Side-chain preferences of a nanobody against a DUF3489 domain-containing protein

The target was a DUF3489 domain-containing protein from Pseudomonadota: MAKAKTRKPIAKKPVAKPKATASRADSKQAQLIKMLERPDGATIEEIVKKLVWQSHTVRGAIAGALKKRLKLKVVSAKIEGRGRVYRIAA

The starting binder was a nanobody (VHH): QVQLQESGGGLVQPGGSLRLSCAASGFTFSEYSMYWVRQAPEKGLEWVSTIDSSGYGTYYKDSVKGRFTVSRDNAKNTLYLQMNSLKPEDAAQYYCAKVSLEDWFKRRPWSSRGQGTQVTVSS

This is the structural model for those sequences.
């Protein structure tokens, strides 16, 4: 006697098409911008710790995404007791 | 008006401990890194410790690493410096400071600081 195989009902619900309303890269980039919009700015090391990125990734995001693509005015200065601090100028 | 008020200094024996506090007002404390600097008699200002606005980044002068701990409570607008294993060379007037926006580009932008609190380490 053939055993009845339990057929899972297939819910024929259209799978929502992927919408790129947000991505992890966009979320991290938004966090980077928020850190640099503070009057106090941020160092590479502070950004590395907050975003869990490598140092070269942070530098690449500043130079590429922020400066080149978004045209943000990113400035820096070296401060004793903190290192080189980056900030978005108004 | 930016106001910074240091407290918690006093006289301790070598090896003793003190906890300094700095009450801040007149600016958005949570948006600024905060600094501890000190000045011994006949010496210039010396950087001691820094904490970033989030509290994730802490920085220490080499001679105080392992003995001093900087912390902040952004809800109370208060900066702290726990000083353990105090040595005679730690005796100084201690100031908390924030970056001055007109001096932001300078290496030592510590013009916004309080009156200080005296730490004396007896021999």
């Amino acid at each position: 006697m053939a055993k009845a195989k339990t057929r899972k009902p297939i819910a024929k619900k259209p799978v929502a098409k992927p919408k790129a309303t947000a991505s992890r890269a966009d979320s991290k980039q938004a966090q980077l911008i928020k850190m640099l919009e503070r009057p106090d700015g941020a160092t590479i090391e502070e950004i590395v710790k907050k975003l869990v990125w490598q140092s070269h990734t942070v530098r690449g995001a500043i130079a590429g995404a922020l400066k080149k693509r978004l045209k943000l005015k990113v400035v820096s200065a070296k401060i004793e007791g903190r290192g080189r601090v980056y900030r978005i100028a108004a | 008006q930016v106001q910074l008020q240091e407290s918690g200094g006093g006289l301790v024996q070598p090896g003793g401990s003190l906890r300094l506090s700095c009450a801040a007002s007149g600016f958005t404390f949570s948006e600024y890194s905060m600094y501890w600097v000190r000045q011994a008699p006949e010496k210039g200002l010396e950087w001691v410790s820094t904490i970033d606005s989030s509290g994730y980044g802490t920085y220490y002068k080499d001679s105080v690493k392992g003995r001093f701990t900087v912390s902040r409570d952004n809800a109370k607008n208060t900066l702290y410096l726990q000083m353990n294993s105090l040595k005679p060379e730690d005796a100084a007037q201690y100031y908390c400071a924030k970056v001055s926006l007109e001096d932001w580009f300078k290496r030592r932008p510590w013009s916004s600081r309080g009156q200080g609190t005296q730490v004396t380490v007896s021999s």

The site included the target's Arg38 to Asp40 loop, the helix bearing Glu46, and the strands and loop from Val75 to Arg87. The binder's CDR1 met the first loop, CDR2 lay against the helix, and CDR3 covered the strands and target Glu80. Numbering is sequential along each chain and follows no antibody scheme.

All structures and binding effects described here were computed, not measured. Each candidate was built from and compared with the reference, the best design up to that point, initially the starting nanobody.

The first candidate, Y56S, replaced a CDR2 tyrosine that rested against target Lys50. The swap was predicted to be harmless but offered no advantage. Ser56 made no lasting contact and the pose shifted, suggesting that the ring's packing was dispensable here.

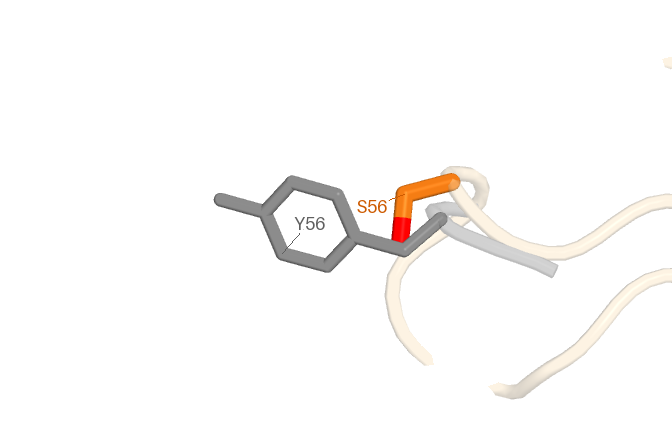
Y56S, with the old binder overlaid on the new pose, the old side chain gray and the new orange; target residues, blue elsewhere, were too distant to draw. Each close-up shows one of several predicted models, with close polar atoms joined by dashes; the description keeps to bonds found in a majority of the models.

E31F+D52Y changed binder Glu31, which grazed target residues Arg38 to Asp40, and binder Asp52, which lay against the like-charged target Glu46. Together the swaps were expected to hurt. No reliable pose emerged, so contacts could not explain the result, and neither swap could be singled out.

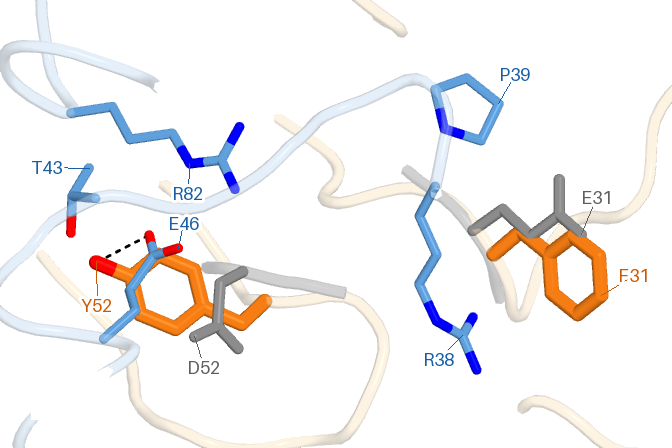
E31F+D52Y with target Arg38, Pro39, Thr43, Glu46 and Arg82.

S53A removed a CDR2 hydroxyl at a position hydrogen-bonded to target Arg38. This was predicted to destabilize the complex. Ala53 had no steady partner, and the backbone bond between binder Arg107 and target Glu80 also disappeared; both losses may have contributed.

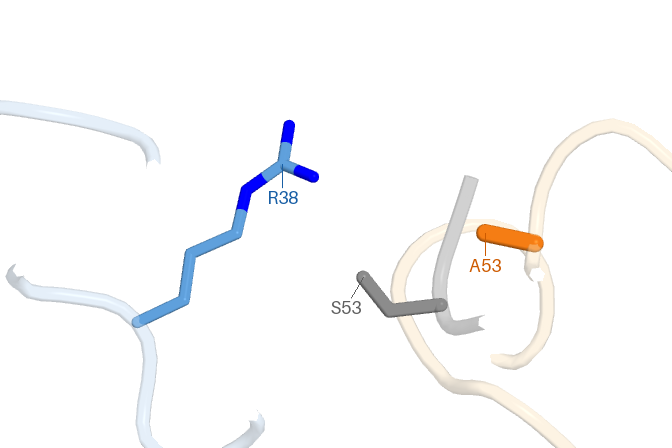
S53A beside target Arg38.

D52Q put a neutral amide in place of the acid next to target Glu46. Predicted binding was essentially unchanged. Gln52 still packed against that glutamate, but binder Arg107 and Arg108 lost contacts with target Glu80, perhaps offsetting any relief of repulsion.

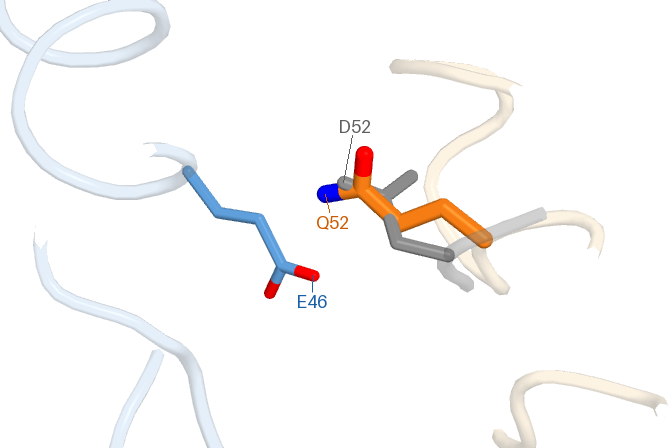
D52Q beside target Glu46.

In Y59S+L101E, the outgoing CDR2 tyrosine had hydrogen-bonded to target Glu46 and leaned on target Arg82, while the CDR3 leucine had touched target Pro39. The pair was predicted to stabilize the complex and became the reference. Ser59 bonded to the backbone of target Gly81, and Glu101 formed a salt bridge with target Arg87. Either new polar contact could have supplied the gain, since the swaps were not tested separately.

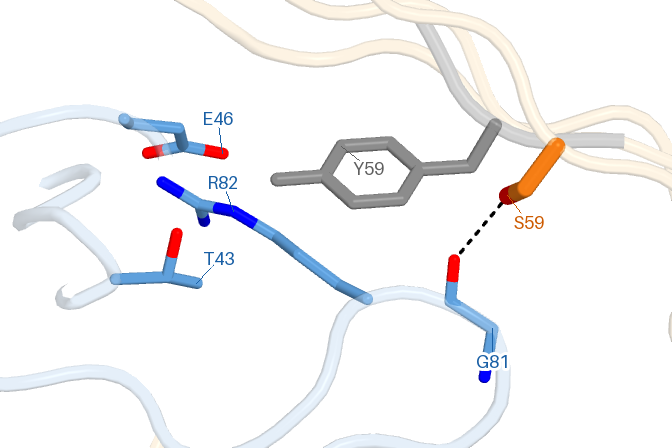
Y59S with target Thr43, Glu46, Gly81 and Arg82.

K106F+P109V altered CDR3, where Lys106 brushed the target's Lys78 and Ile79 and binder Pro109 packed against that same isoleucine. The combination was predicted to be very harmful and gave no dependable pose. Proline restricts the backbone, so its loss may have disturbed the loop, although the phenylalanine could also have been responsible.

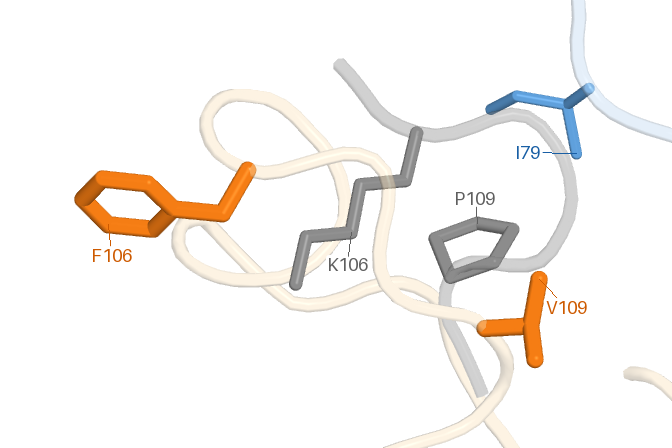
K106F+P109V overlaid on the earlier design's pose, with target Ile79.

G57F added a ring at a CDR2 glycine that had no persistent target contact. It was expected to help and was carried forward. Phe57 lay against Glu45, Glu46 and Lys49 of the target helix, probably using the nonpolar stems of these charged side chains. Hydrogen bonds from binder Ser33 to target Asp40 and from binder Ser53 to target Arg38 also returned.

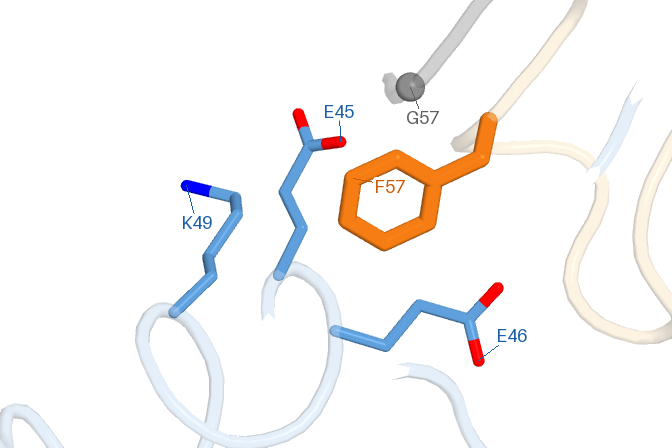
G57F with target Glu45, Glu46 and Lys49.

W104Y exchanged the CDR3 tryptophan that spanned the target's Val75, Ser76, Ala77, Val85 and Arg87. The swap was expected neither to help nor to hurt, and tryptophan stayed. Tyr104 touched the target's Pro39 and Arg87, while binder Glu101 lost its salt bridge. The altered packing may have compensated for what was given up.

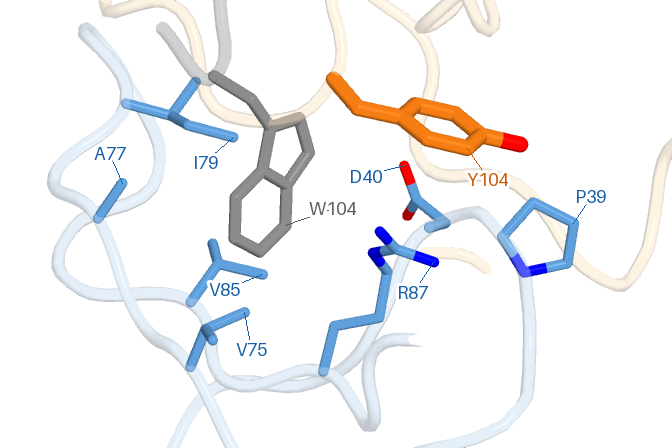
W104Y with target Pro39, Asp40, Val75, Ala77, Ile79, Val85 and Arg87.

F57I replaced the ring on the target helix with a branched aliphatic side chain. It was predicted to be harmless, though it did not displace the reference. Ile57 reached the same three helix residues, implying that nonpolar bulk mattered more than aromaticity.

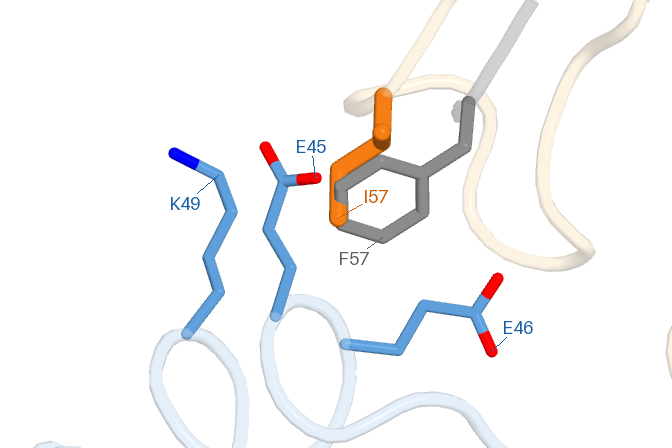
F57I with target Glu45, Glu46 and Lys49.

Y35L changed the CDR1 tyrosine that sat against target Ile79. This candidate was predicted to destabilize the complex severely. Without a trustworthy pose the cause remained uncertain, but hydrophobic character alone was apparently insufficient at this position.

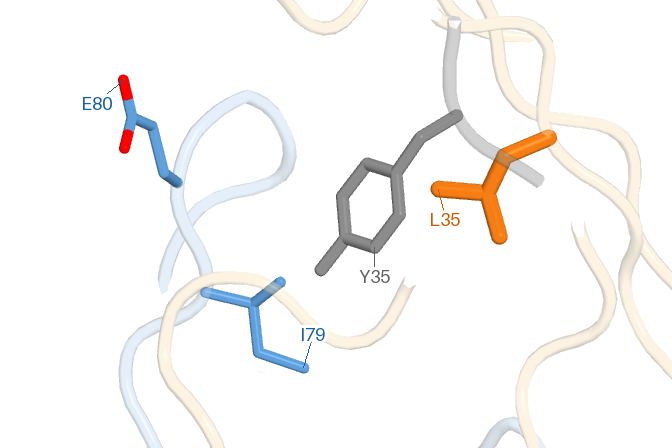
Y35L with target Ile79 and Glu80.

D52S shortened and neutralized the CDR2 aspartate near target Glu46. The swap was predicted to be helpful and joined the reference. Ser52 only grazed the glutamate, and the pairing of like charges was gone. Since glutamine had brought no gain in an earlier background, small size probably mattered along with neutrality.

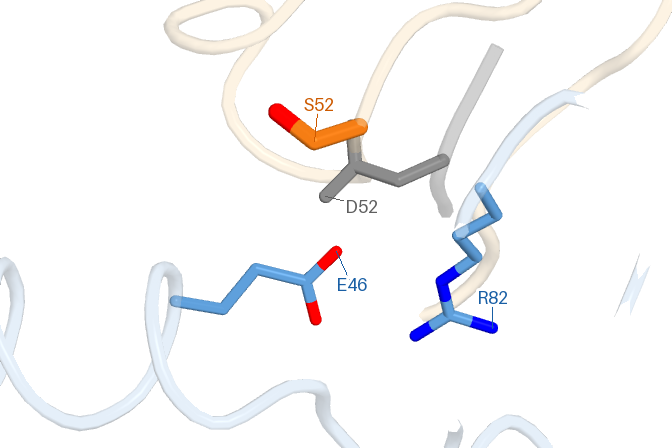
D52S with target Glu46 and Arg82.

S33A took the hydroxyl from a CDR1 serine that hydrogen-bonded to the target's Asp40 and Arg82. It was expected to hurt. Ala33 kept its backbone bond to the aspartate and its packing against the arginine, which pointed to the missing side-chain bonds as the cause.

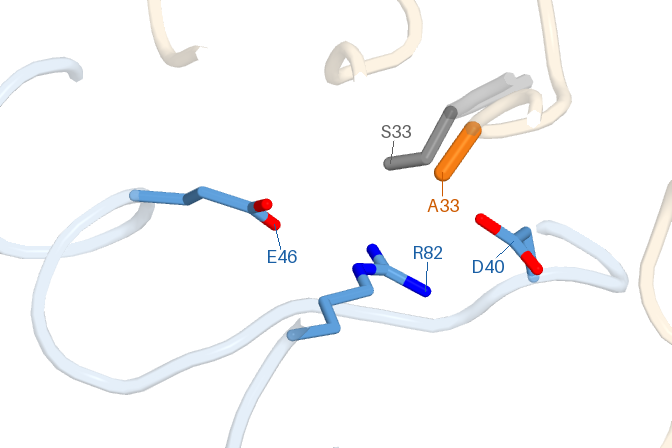
S33A with target Asp40, Glu46 and Arg82.

S33Y replaced the same hydrogen-bonding serine with a much larger hydroxyl-bearing residue. The change was predicted to be very harmful. Tyr33 retained the same contacts as alanine, so these did not explain the larger penalty; crowding by the ring was a plausible cause.

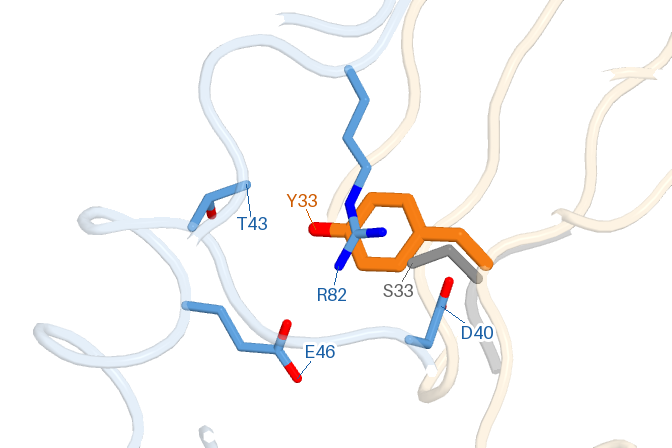
S33Y with target Asp40, Thr43, Glu46 and Arg82.

R107H altered a CDR3 arginine that lay against target Glu80 and shared a backbone hydrogen bond with it. The swap was predicted to destabilize the complex. His107 kept both contacts and added a bond to the backbone of target Lys78, leaving the result unexplained by contacts. Reduced positive charge near the glutamate may have mattered.

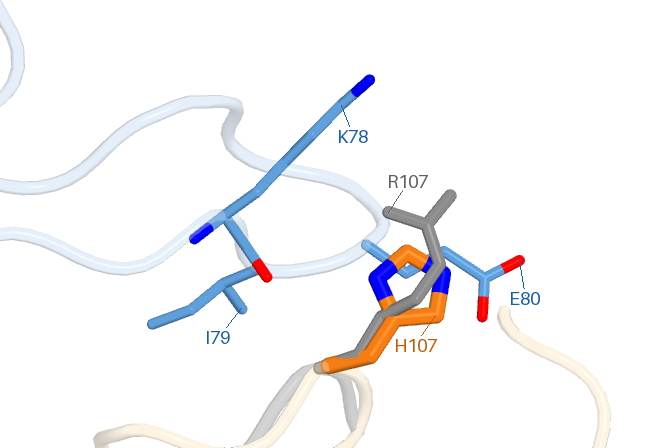
R107H with target Lys78, Ile79 and Glu80.

Y35A+W110L replaced two binder aromatics: Tyr35, which touched the target's Ile79 and Arg82, and Trp110 of CDR3, which touched target Glu80. The pair was expected to hurt greatly, and the binder could not be placed with confidence. That agreed with the earlier sensitivity of Tyr35 but left the contribution of Trp110 unresolved.

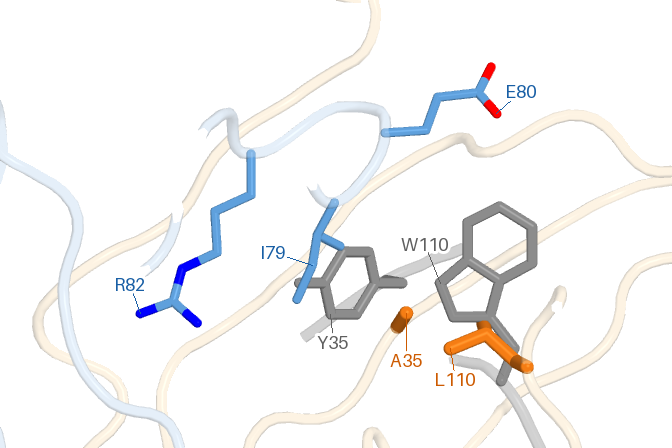
Y35A+W110L with target Ile79, Glu80 and Arg82.

Y56R+F57D introduced charges at binder Tyr56, by then resting on target Lys49, and at binder Phe57, which covered the target helix. This was predicted to destabilize the complex strongly. Arg56 found no steady partner, Asp57 formed a salt bridge with target Lys49, and the binder lost its Ser33 bond to target Arg82 and its Glu101 bridge to target Arg87. Trading nonpolar packing for an acid near two target glutamates was probably costly, although neither swap was isolated.

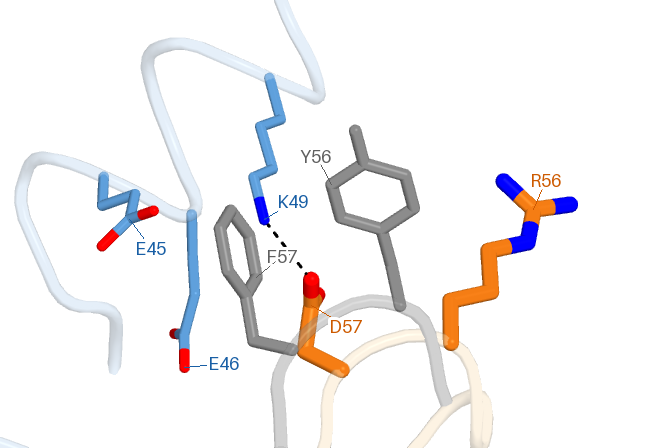
Y56R+F57D with target Glu45, Glu46 and Lys49.

The best design overall carried D52S+G57F+Y59S+L101E. It was predicted to bind far better than the starting nanobody, with a confidently modelled interface.

Its sequence was: QVQLQESGGGLVQPGGSLRLSCAASGFTFSEYSMYWVRQAPEKGLEWVSTISSSGYFTSYKDSVKGRFTVSRDNAKNTLYLQMNSLKPEDAAQYYCAKVSEEDWFKRRPWSSRGQGTQVTVSS

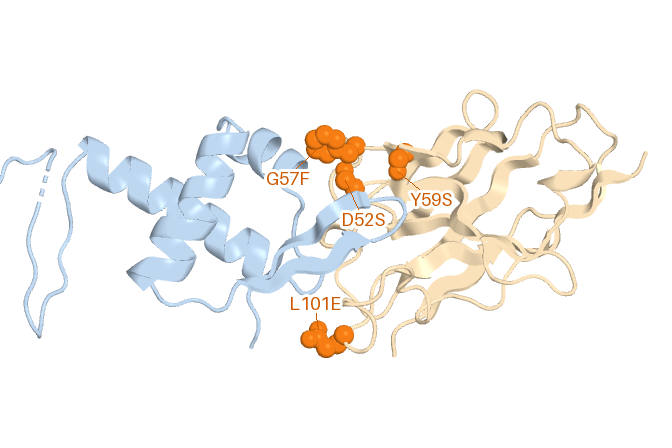
The final complex, with the target pale blue, the binder pale orange and side chains differing from the start as orange spheres.

Taken together, the predictions favored a binder that met the target helix with a nonpolar side chain at position 57, phenylalanine or isoleucine, and a small neutral one at position 52. They favored binder Ser33 for its bonds to the target's Asp40 and Arg82, and binder Tyr35 against target Ile79. Binder Ser59 and Glu101 were favored as a pair, reaching the target's Gly81 and Arg87, while binder position 104 accepted tryptophan or tyrosine. The binder's Trp47 and Arg107 to Trp110 gathered around the target's Ile79 to Gly81, although among these only Arg107 was varied alone, and it was preferred to histidine. The predictions most strongly disfavored a bulky ring at binder position 33, loss of Tyr35, and the paired swaps K106F+P109V and Y56R+F57D.